# Mutating an antibody Fv against CheX

The starting design was an antibody Fv modelled across a helix and the following loop of the chemotaxis protein CheX, from an unclassified Ammoniphilus.

Target: MDEKIAPIIEGTLESISTIIPLPVSFQSPTWFKAPVHQKELGVLVSLTGDLHIRFILDGKMDTLCKLGESMFGMQLDNQMLESFAGELGNMIVGNLSTYLAGRGYVIDITPPTVMVGETKLYGFDQAVSIPFEMETIGQLNMVIIIDKD

Starting design: VH: DVQLQESGPSLVKPSQTLSLTCSVTGDSISSGFWSWIRKFPGNRLEYMGYVYGSFRGLYNPSLKSRISITRDTSKNQYYLDLNSVTTEDTATYYCANMNGRYWGQGTLVTVSA VL: DIVLTQSPATLSVTPGNSVSLSCRASQSININFHWYQQKSHESPRLLIKYTAFLESGIPSRFSGSGSGTDFTLSINSVETEDFGMYFCQQRKSAPGTFGGGTKLEIK

The two are predicted to dock like this:
Amino acid sequence: MDEKIAPIIEGTLESISTIIPLPVSFQSPTWFKAPVHQKELGVLVSLTGDLHIRFILDGKMDTLCKLGESMFGMQLDNQMLESFAGELGNMIVGNLSTYLAGRGYVIDITPPTVMVGETKLYGFDQAVSIPFEMETIGQLNMVIIIDKD
Amino acid sequence: DVQLQESGPSLVKPSQTLSLTCSVTGDSISSGFWSWIRKFPGNRLEYMGYVYGSFRGLYNPSLKSRISITRDTSKNQYYLDLNSVTTEDTATYYCANMNGRYWGQGTLVTVSA
Amino acid sequence: DIVLTQSPATLSVTPGNSVSLSCRASQSININFHWYQQKSHESPRLLIKYTAFLESGIPSRFSGSGSGTDFTLSINSVETEDFGMYFCQQRKSAPGTFGGGTKLEIK
């Protein structure tokens, strides 16, 4: 595993497992080239500073809705769902940024950008896809884009 | 810095309820996953179940009718209740967080008449 | 339930030599696989998480590899403190099951 990306992948697995209040299992991380093809709903959060990394939490609206219902005990309308998705992305990357700061990186986190609808994201050479499953809820995907300095 | 410690009886009679307490220091049990694992004579480990927040725990199906895992956030403790025990429930019982980073010291519970 | 089969059951080694411990899953668990060490009279200690990530504080002579159904724990140049039991665990599906263990003992 690439020495530079390994702590970022490890931290991502740990953060998702910590933030999501359900058992989570992961598929093997895989590399791919542009574009990221988001089908329904995605959340972009970036780290800047010593590291330049974009994270995209991508998934079906139904899956995010079920996850939100599990966490809050109530159904979410579309506006609430978009806000929940943004906050979920922010919590995952925020927790990861704390892990990286503890390793000596000086970094900042951007506010989440919620992307609604089918979207293709270009402007990168390679990214890592980490699909993950939550029993009875469904699958989401975390995309990690390592930007060049 | 996080420490877990089991407490409770070391001897329980068949058909009774085994009740154990895990005391946690250095972290709050109000978040995260808190579990019970037991080790039988012969070194076999069995994951019993966990609790997260105010949600019901997930229990090993082999135990689901007999097990309850609960918590008290004001005391920063969580509990195992195992009903209708038999001699086959004799084991060392551990509390641990779900990712396996922190474990209690373990407590041997013998089920004997 | 996903069954984990560890082999060998016992492994005798002279300190300074290297060893590999095997764990095989009855079905694919992707990377949701972990290794623990348990010395006599101690609690289990997490060594390797998600197949290959070394837990903080674990010596670099420990490493993990594998994927899917076949997983390996490697110890490069065994030290006297390494003797004890080693367990694998899957967390792909509930209940998270453990292997039967491998006893690492001095030759």

All structures and outcomes here were computed predictions, not measurements, and real binding may differ. Binder residues are marked HC (heavy chain) or LC (light chain) and numbered sequentially along each chain; unmarked residues belong to CheX.

LC Tyr50 and LC Phe53 lay against the helix, where LC Lys49 formed salt bridges with Glu10 and Glu14, and HC Arg101 with Glu14. LC residues 30 to 32 followed the loop from Ser25 to Ser28, while HC aromatic rings gathered around Pro21, Leu22 and Pro23.

## HC G32R, F33Y and Y52S

HC Gly32 had no stable contact, HC Phe33 rested on Pro21 and Leu22, and HC Tyr52 on Pro21. The mutant was inferior by the score to the parent sequence, the best design so far. HC Arg32 found no partner, HC Tyr33 kept only Pro21, and HC Ser52 merely grazed it. Thinner loop packing probably contributed.

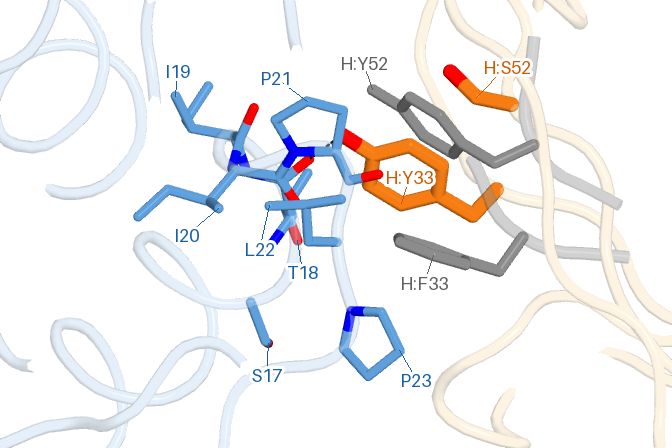
HC F33Y and Y52S near Pro21 and Leu22, with old side chains gray, new ones orange and target residues blue. These views use one predicted model apiece and draw its polar contacts as dashes; the text goes by what most predictions agree on, which may be fewer bonds.

## HC L58I with LC Y50V and F53L

HC Leu58 made no lasting contact. LC Tyr50 touched Leu13 and Phe26 and hydrogen-bonded to Ser17, while LC Phe53 covered Met1, Ala6, Ile9, Glu10 and Leu13. This mutant scored as far inferior. It could not be placed reliably, perhaps because smaller aliphatic groups could not cover the helix as the rings had.

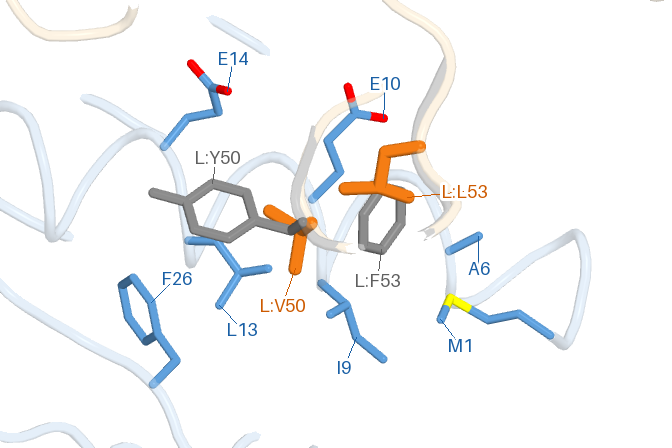
LC F53L and Y50V, overlaid on the parent pose beside Ile9, Leu13 and Phe26.

## HC F33Y, Y52S and F55G

All three original rings met Pro21; HC Phe33 also reached Leu22, and HC Phe55 reached Ser70 and Met71. The score was essentially unchanged, and the parent sequence stayed. HC Ser52 and HC Gly55 lost touch with CheX, but HC Tyr33 spanned Pro21 to Pro23 and hydrogen-bonded to the Pro21 backbone, which may have compensated.

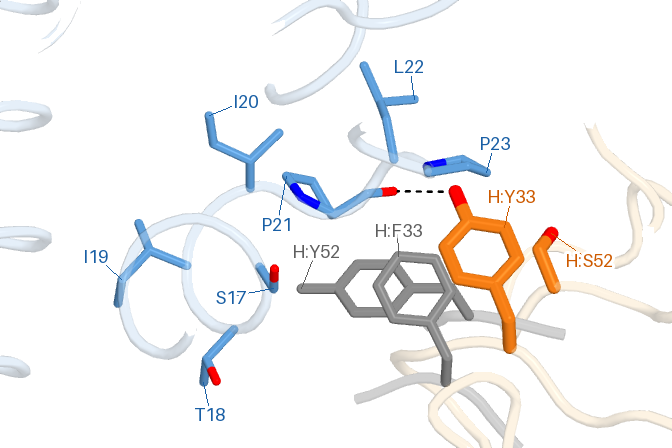
HC F33Y and Y52S beside Pro21, Leu22 and Pro23.

## HC L58G and N99L with LC A52I

HC Asn99 brushed Glu14, whereas HC Leu58 and LC Ala52 had no regular partner. By the score the mutant was superior, and it became the parent sequence. LC Ile52 now reached Met1, and HC Tyr52 gained a hydrogen bond to the Thr18 backbone, although neither new HC residue held a contact. Either gain could have helped, but no mutation was tested alone.

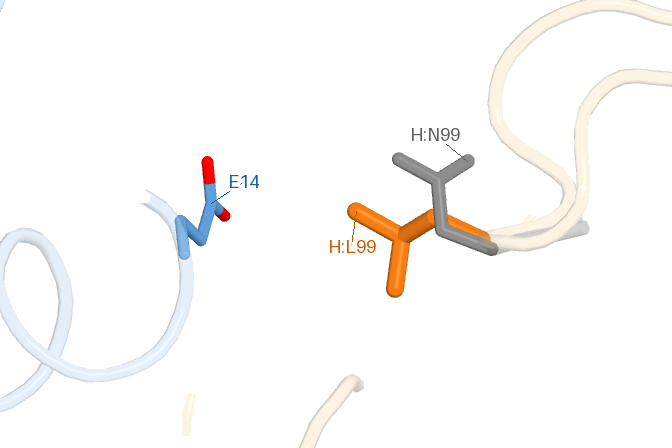
HC N99L near Glu14.

## HC R101Y

HC Arg101 had formed a salt bridge with Glu14. Tyrosine proved inferior by the score. It lay against Glu14 and hydrogen-bonded to it, and a close approach between LC Glu55 and Glu14 disappeared. Even with that repulsion eased, a neutral group apparently could not replace the positive charge.

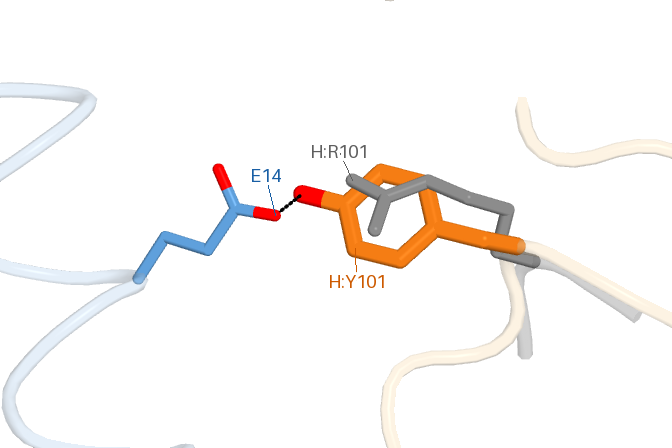
HC R101Y beside Glu14.

## LC N32H

LC Asn32 sat against Ser25 and hydrogen-bonded to the Phe26 backbone. The histidine mutant was inferior. The Fv adopted another pose, with LC His32 hydrogen-bonding to Ser70 and Thr136, suggesting that the compact amide suited the original site better than a ring.

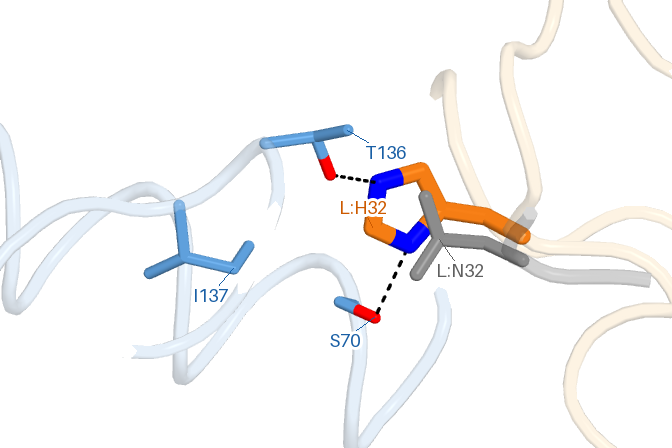
LC N32H near Ser70 and Thr136, with the parent binder overlaid on the new pose.

## HC F55L with LC Y50K and E55Y

HC Phe55 touched Pro21 and Met71, LC Tyr50 engaged Leu13, Ser17 and Phe26, and LC Glu55 lay near the similarly charged Glu14. The score made this mutant far inferior. No dependable pose emerged; putting lysine's charge against hydrophobic Leu13 and Phe26 was one plausible cause.

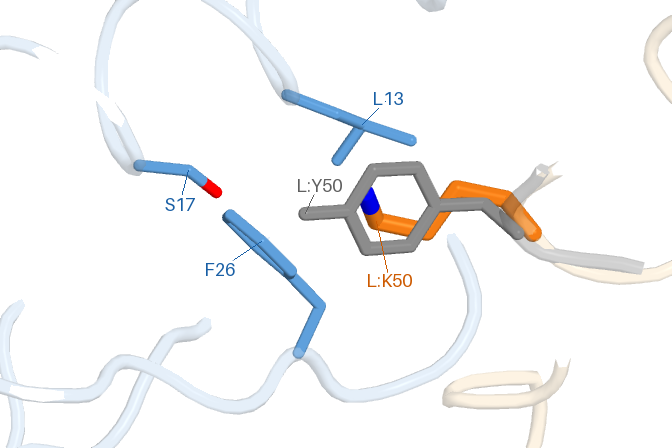
LC Y50K, superimposed on the parent pose at Leu13, Ser17 and Phe26.

## HC Y52S and F55G with LC N30D

HC Tyr52 rested on Pro21 and hydrogen-bonded to the Thr18 and Ile19 backbone. HC Phe55 met Pro21 and Met71, and LC Asn30 met Gln27. The combination scored as inferior. Both HC positions lost their contacts, while LC Asp30 kept Gln27 and LC Asn32 added packing with Phe26. Without HC Tyr33, losing the rings may have gone uncompensated, though the aspartate and the newer parent sequence clouded that comparison.

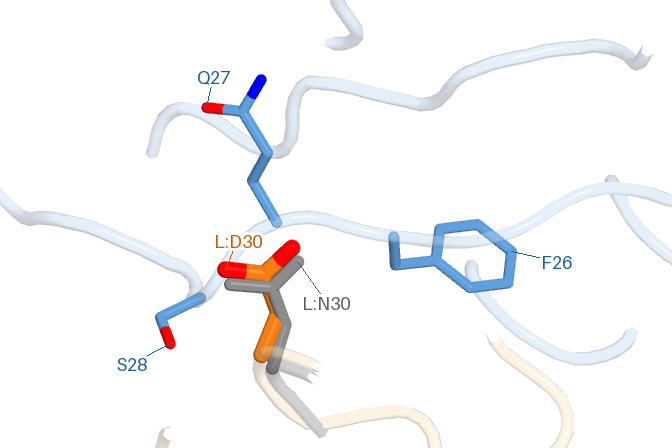
LC N30D beside Phe26, Gln27 and Ser28.

## HC I29V, F33Y and Y52S

HC Ile29 had no persistent contact, HC Phe33 covered Pro21 and Leu22, and HC Tyr52 engaged Thr18, Ile19 and Pro21. The mutant scored about level with the parent sequence and was not retained. HC Val29 stayed uninvolved, HC Tyr33 added Pro23, and HC Ser52 hydrogen-bonded to the Pro21 backbone. Among other shifts, HC Ser54 reached Met71 and LC Phe53 left Ala6. Gains and losses seemed to cancel.

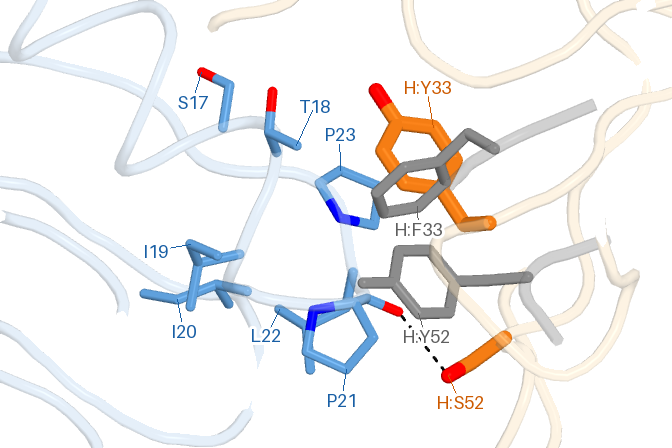
HC F33Y and Y52S along the target from Ser17 to Pro23.

## LC F53V

LC Phe53 had spread over Met1, Ala6, Ile9, Glu10 and Leu13. Valine was far inferior by the score and left the complex without a reliable arrangement. The short, branched side chain was probably unable to span this broad helical patch.

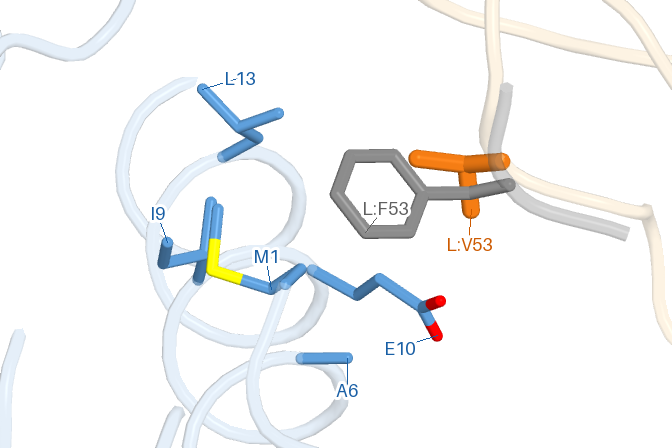
LC F53V with Met1, Ala6, Ile9, Glu10 and Leu13.

## HC Y50E and F55Q with LC I52L

HC Tyr50 lay on Pro23, HC Phe55 on Pro21 and Met71, and LC Ile52 on Met1. Together the mutations gave a far inferior score and an uncertain placement. Charged or polar groups likely suited the nonpolar prolines less well than aromatic faces did.

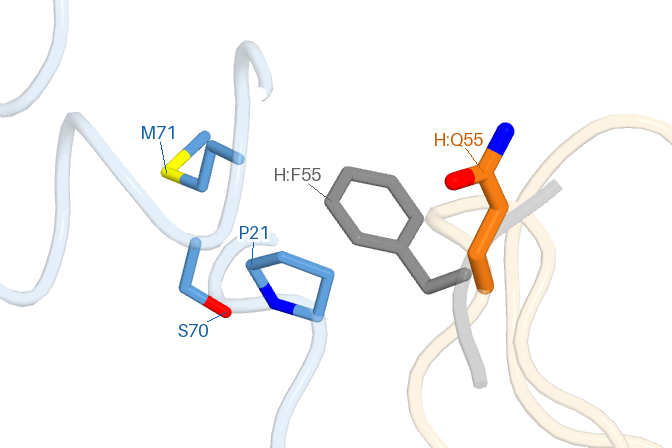
HC F55Q, overlaid on the parent pose near Pro21, Ser70 and Met71.

## HC Y52E and F55Y with LC N30S

HC Tyr52 had engaged Thr18, Ile19 and Pro21, HC Phe55 touched Pro21 and Met71, and LC Asn30 touched Gln27. The result was far inferior, with no trustworthy pose. Glutamate was a reasonable suspect, since its carboxylate could neither stack on proline nor donate a hydrogen bond.

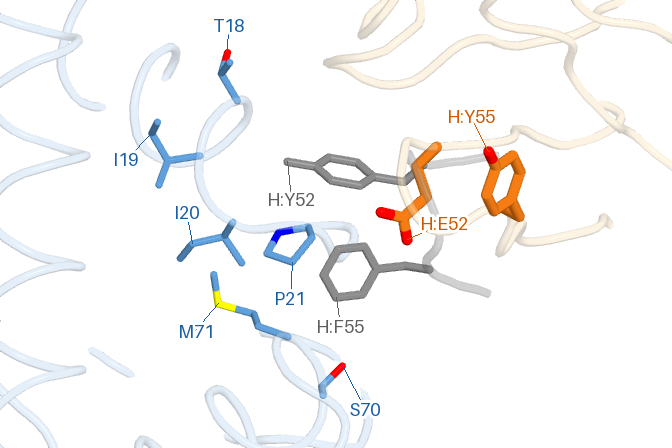
HC Y52E and F55Y, superimposed on the parent pose near Thr18, Ile19, Pro21 and Met71.

## LC I31F, I52L and K92R

LC Ile31 nestled against Phe26 and Ser28, LC Ile52 touched Met1, and LC Lys92 formed a salt bridge with Glu133. By the score, this mutant was far inferior. Its position was unresolved. The other changes being conservative, the bulk of LC Phe31 may have been responsible.

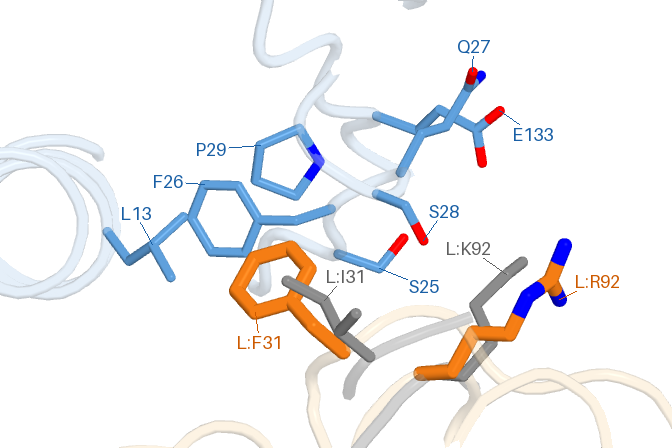
LC I31F and K92R, overlaid on the parent pose near Phe26, Ser28 and Glu133.

## LC I31V, R91N and K92R

LC Ile31 contacted Phe26 and Ser28, LC Arg91 skimmed Val24 and Ser25, and LC Lys92 paired with Glu133. The mutant came out far inferior and could not be positioned with confidence. Reduced packing on Phe26 was possible, but the mutations' effects could not be separated.

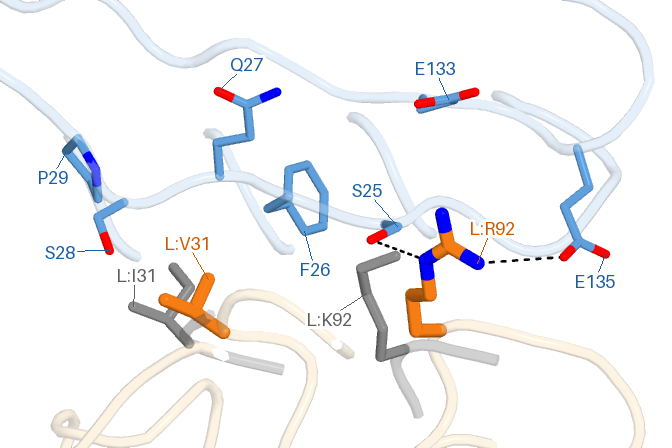
LC I31V and K92R near Phe26, Ser28 and Glu133.

## LC I31T

Threonine replaced LC Ile31, the neighbor of Phe26 and Ser28. This change alone was far inferior by the score, and no convincing pose remained. Threonine kept the branching but was smaller and polar, which suggested a need for hydrophobic bulk here.

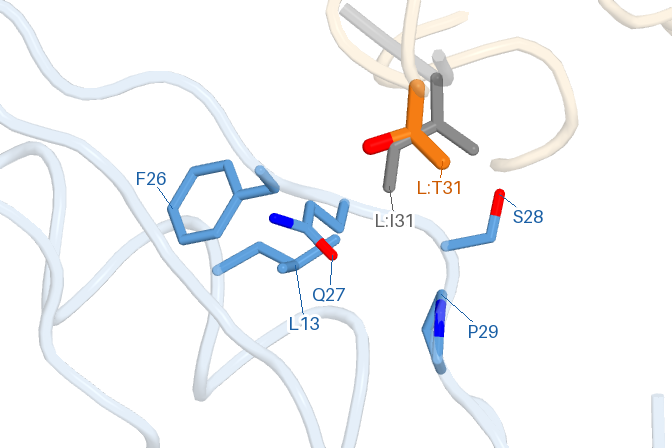
LC I31T, superimposed on the parent pose beside Phe26 and Ser28.

## HC M98Y

HC Met98 had no consistent contact with CheX. The tyrosine mutant was superior by the score and was kept. HC Tyr98 only brushed Pro23, too little to explain the gain clearly; it may have supported neighboring binder side chains.

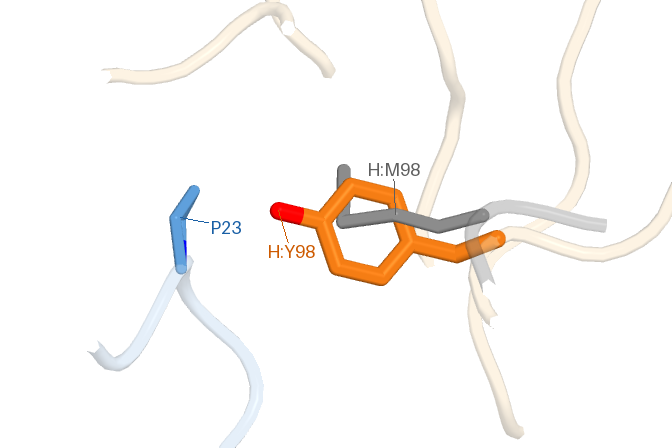
HC M98Y near Pro23.

## What CheX wanted from a binder

The best design carried HC L58G, M98Y and N99L with LC A52I. It was far superior to the start by the score, with a confidently predicted interface.

Final design: VH: DVQLQESGPSLVKPSQTLSLTCSVTGDSISSGFWSWIRKFPGNRLEYMGYVYGSFRGGYNPSLKSRISITRDTSKNQYYLDLNSVTTEDTATYYCANYLGRYWGQGTLVTVSA VL: DIVLTQSPATLSVTPGNSVSLSCRASQSININFHWYQQKSHESPRLLIKYTIFLESGIPSRFSGSGSGTDFTLSINSVETEDFGMYFCQQRKSAPGTFGGGTKLEIK

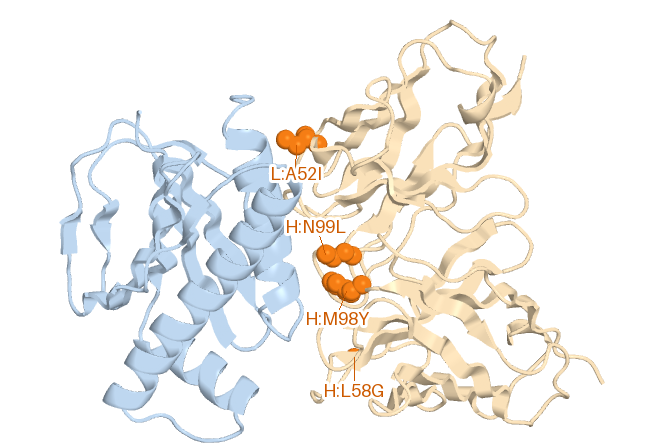
The final complex, with CheX pale blue, the binder pale orange and side chains changed from the start as orange spheres.

On the helix, the predictions favored broad aromatic cover from LC Phe53 and LC Tyr50, the latter also hydrogen-bonding to Ser17, and positive charge from LC Lys49 and HC Arg101 facing the glutamates. At Phe26 they favored hydrophobic LC Ile31 and the backbone-bonding amide of LC Asn32. Single mutations supported LC positions 31, 32 and 53 and HC position 101 most directly.

Around Pro21 to Pro23, the preferred design kept rings at HC positions 33, 50, 52 and 55 and added HC Tyr98. This region allowed some exchange, as HC Y52S broke even in some mutants carrying HC F33Y.

The predictions disfavored shrinking the LC rings, replacing LC Ile31 or LC Asn32, neutralizing HC Arg101 and, less certainly, placing charges against nonpolar patches. The gains came from positions that had made little or no contact, with the established anchors left in place.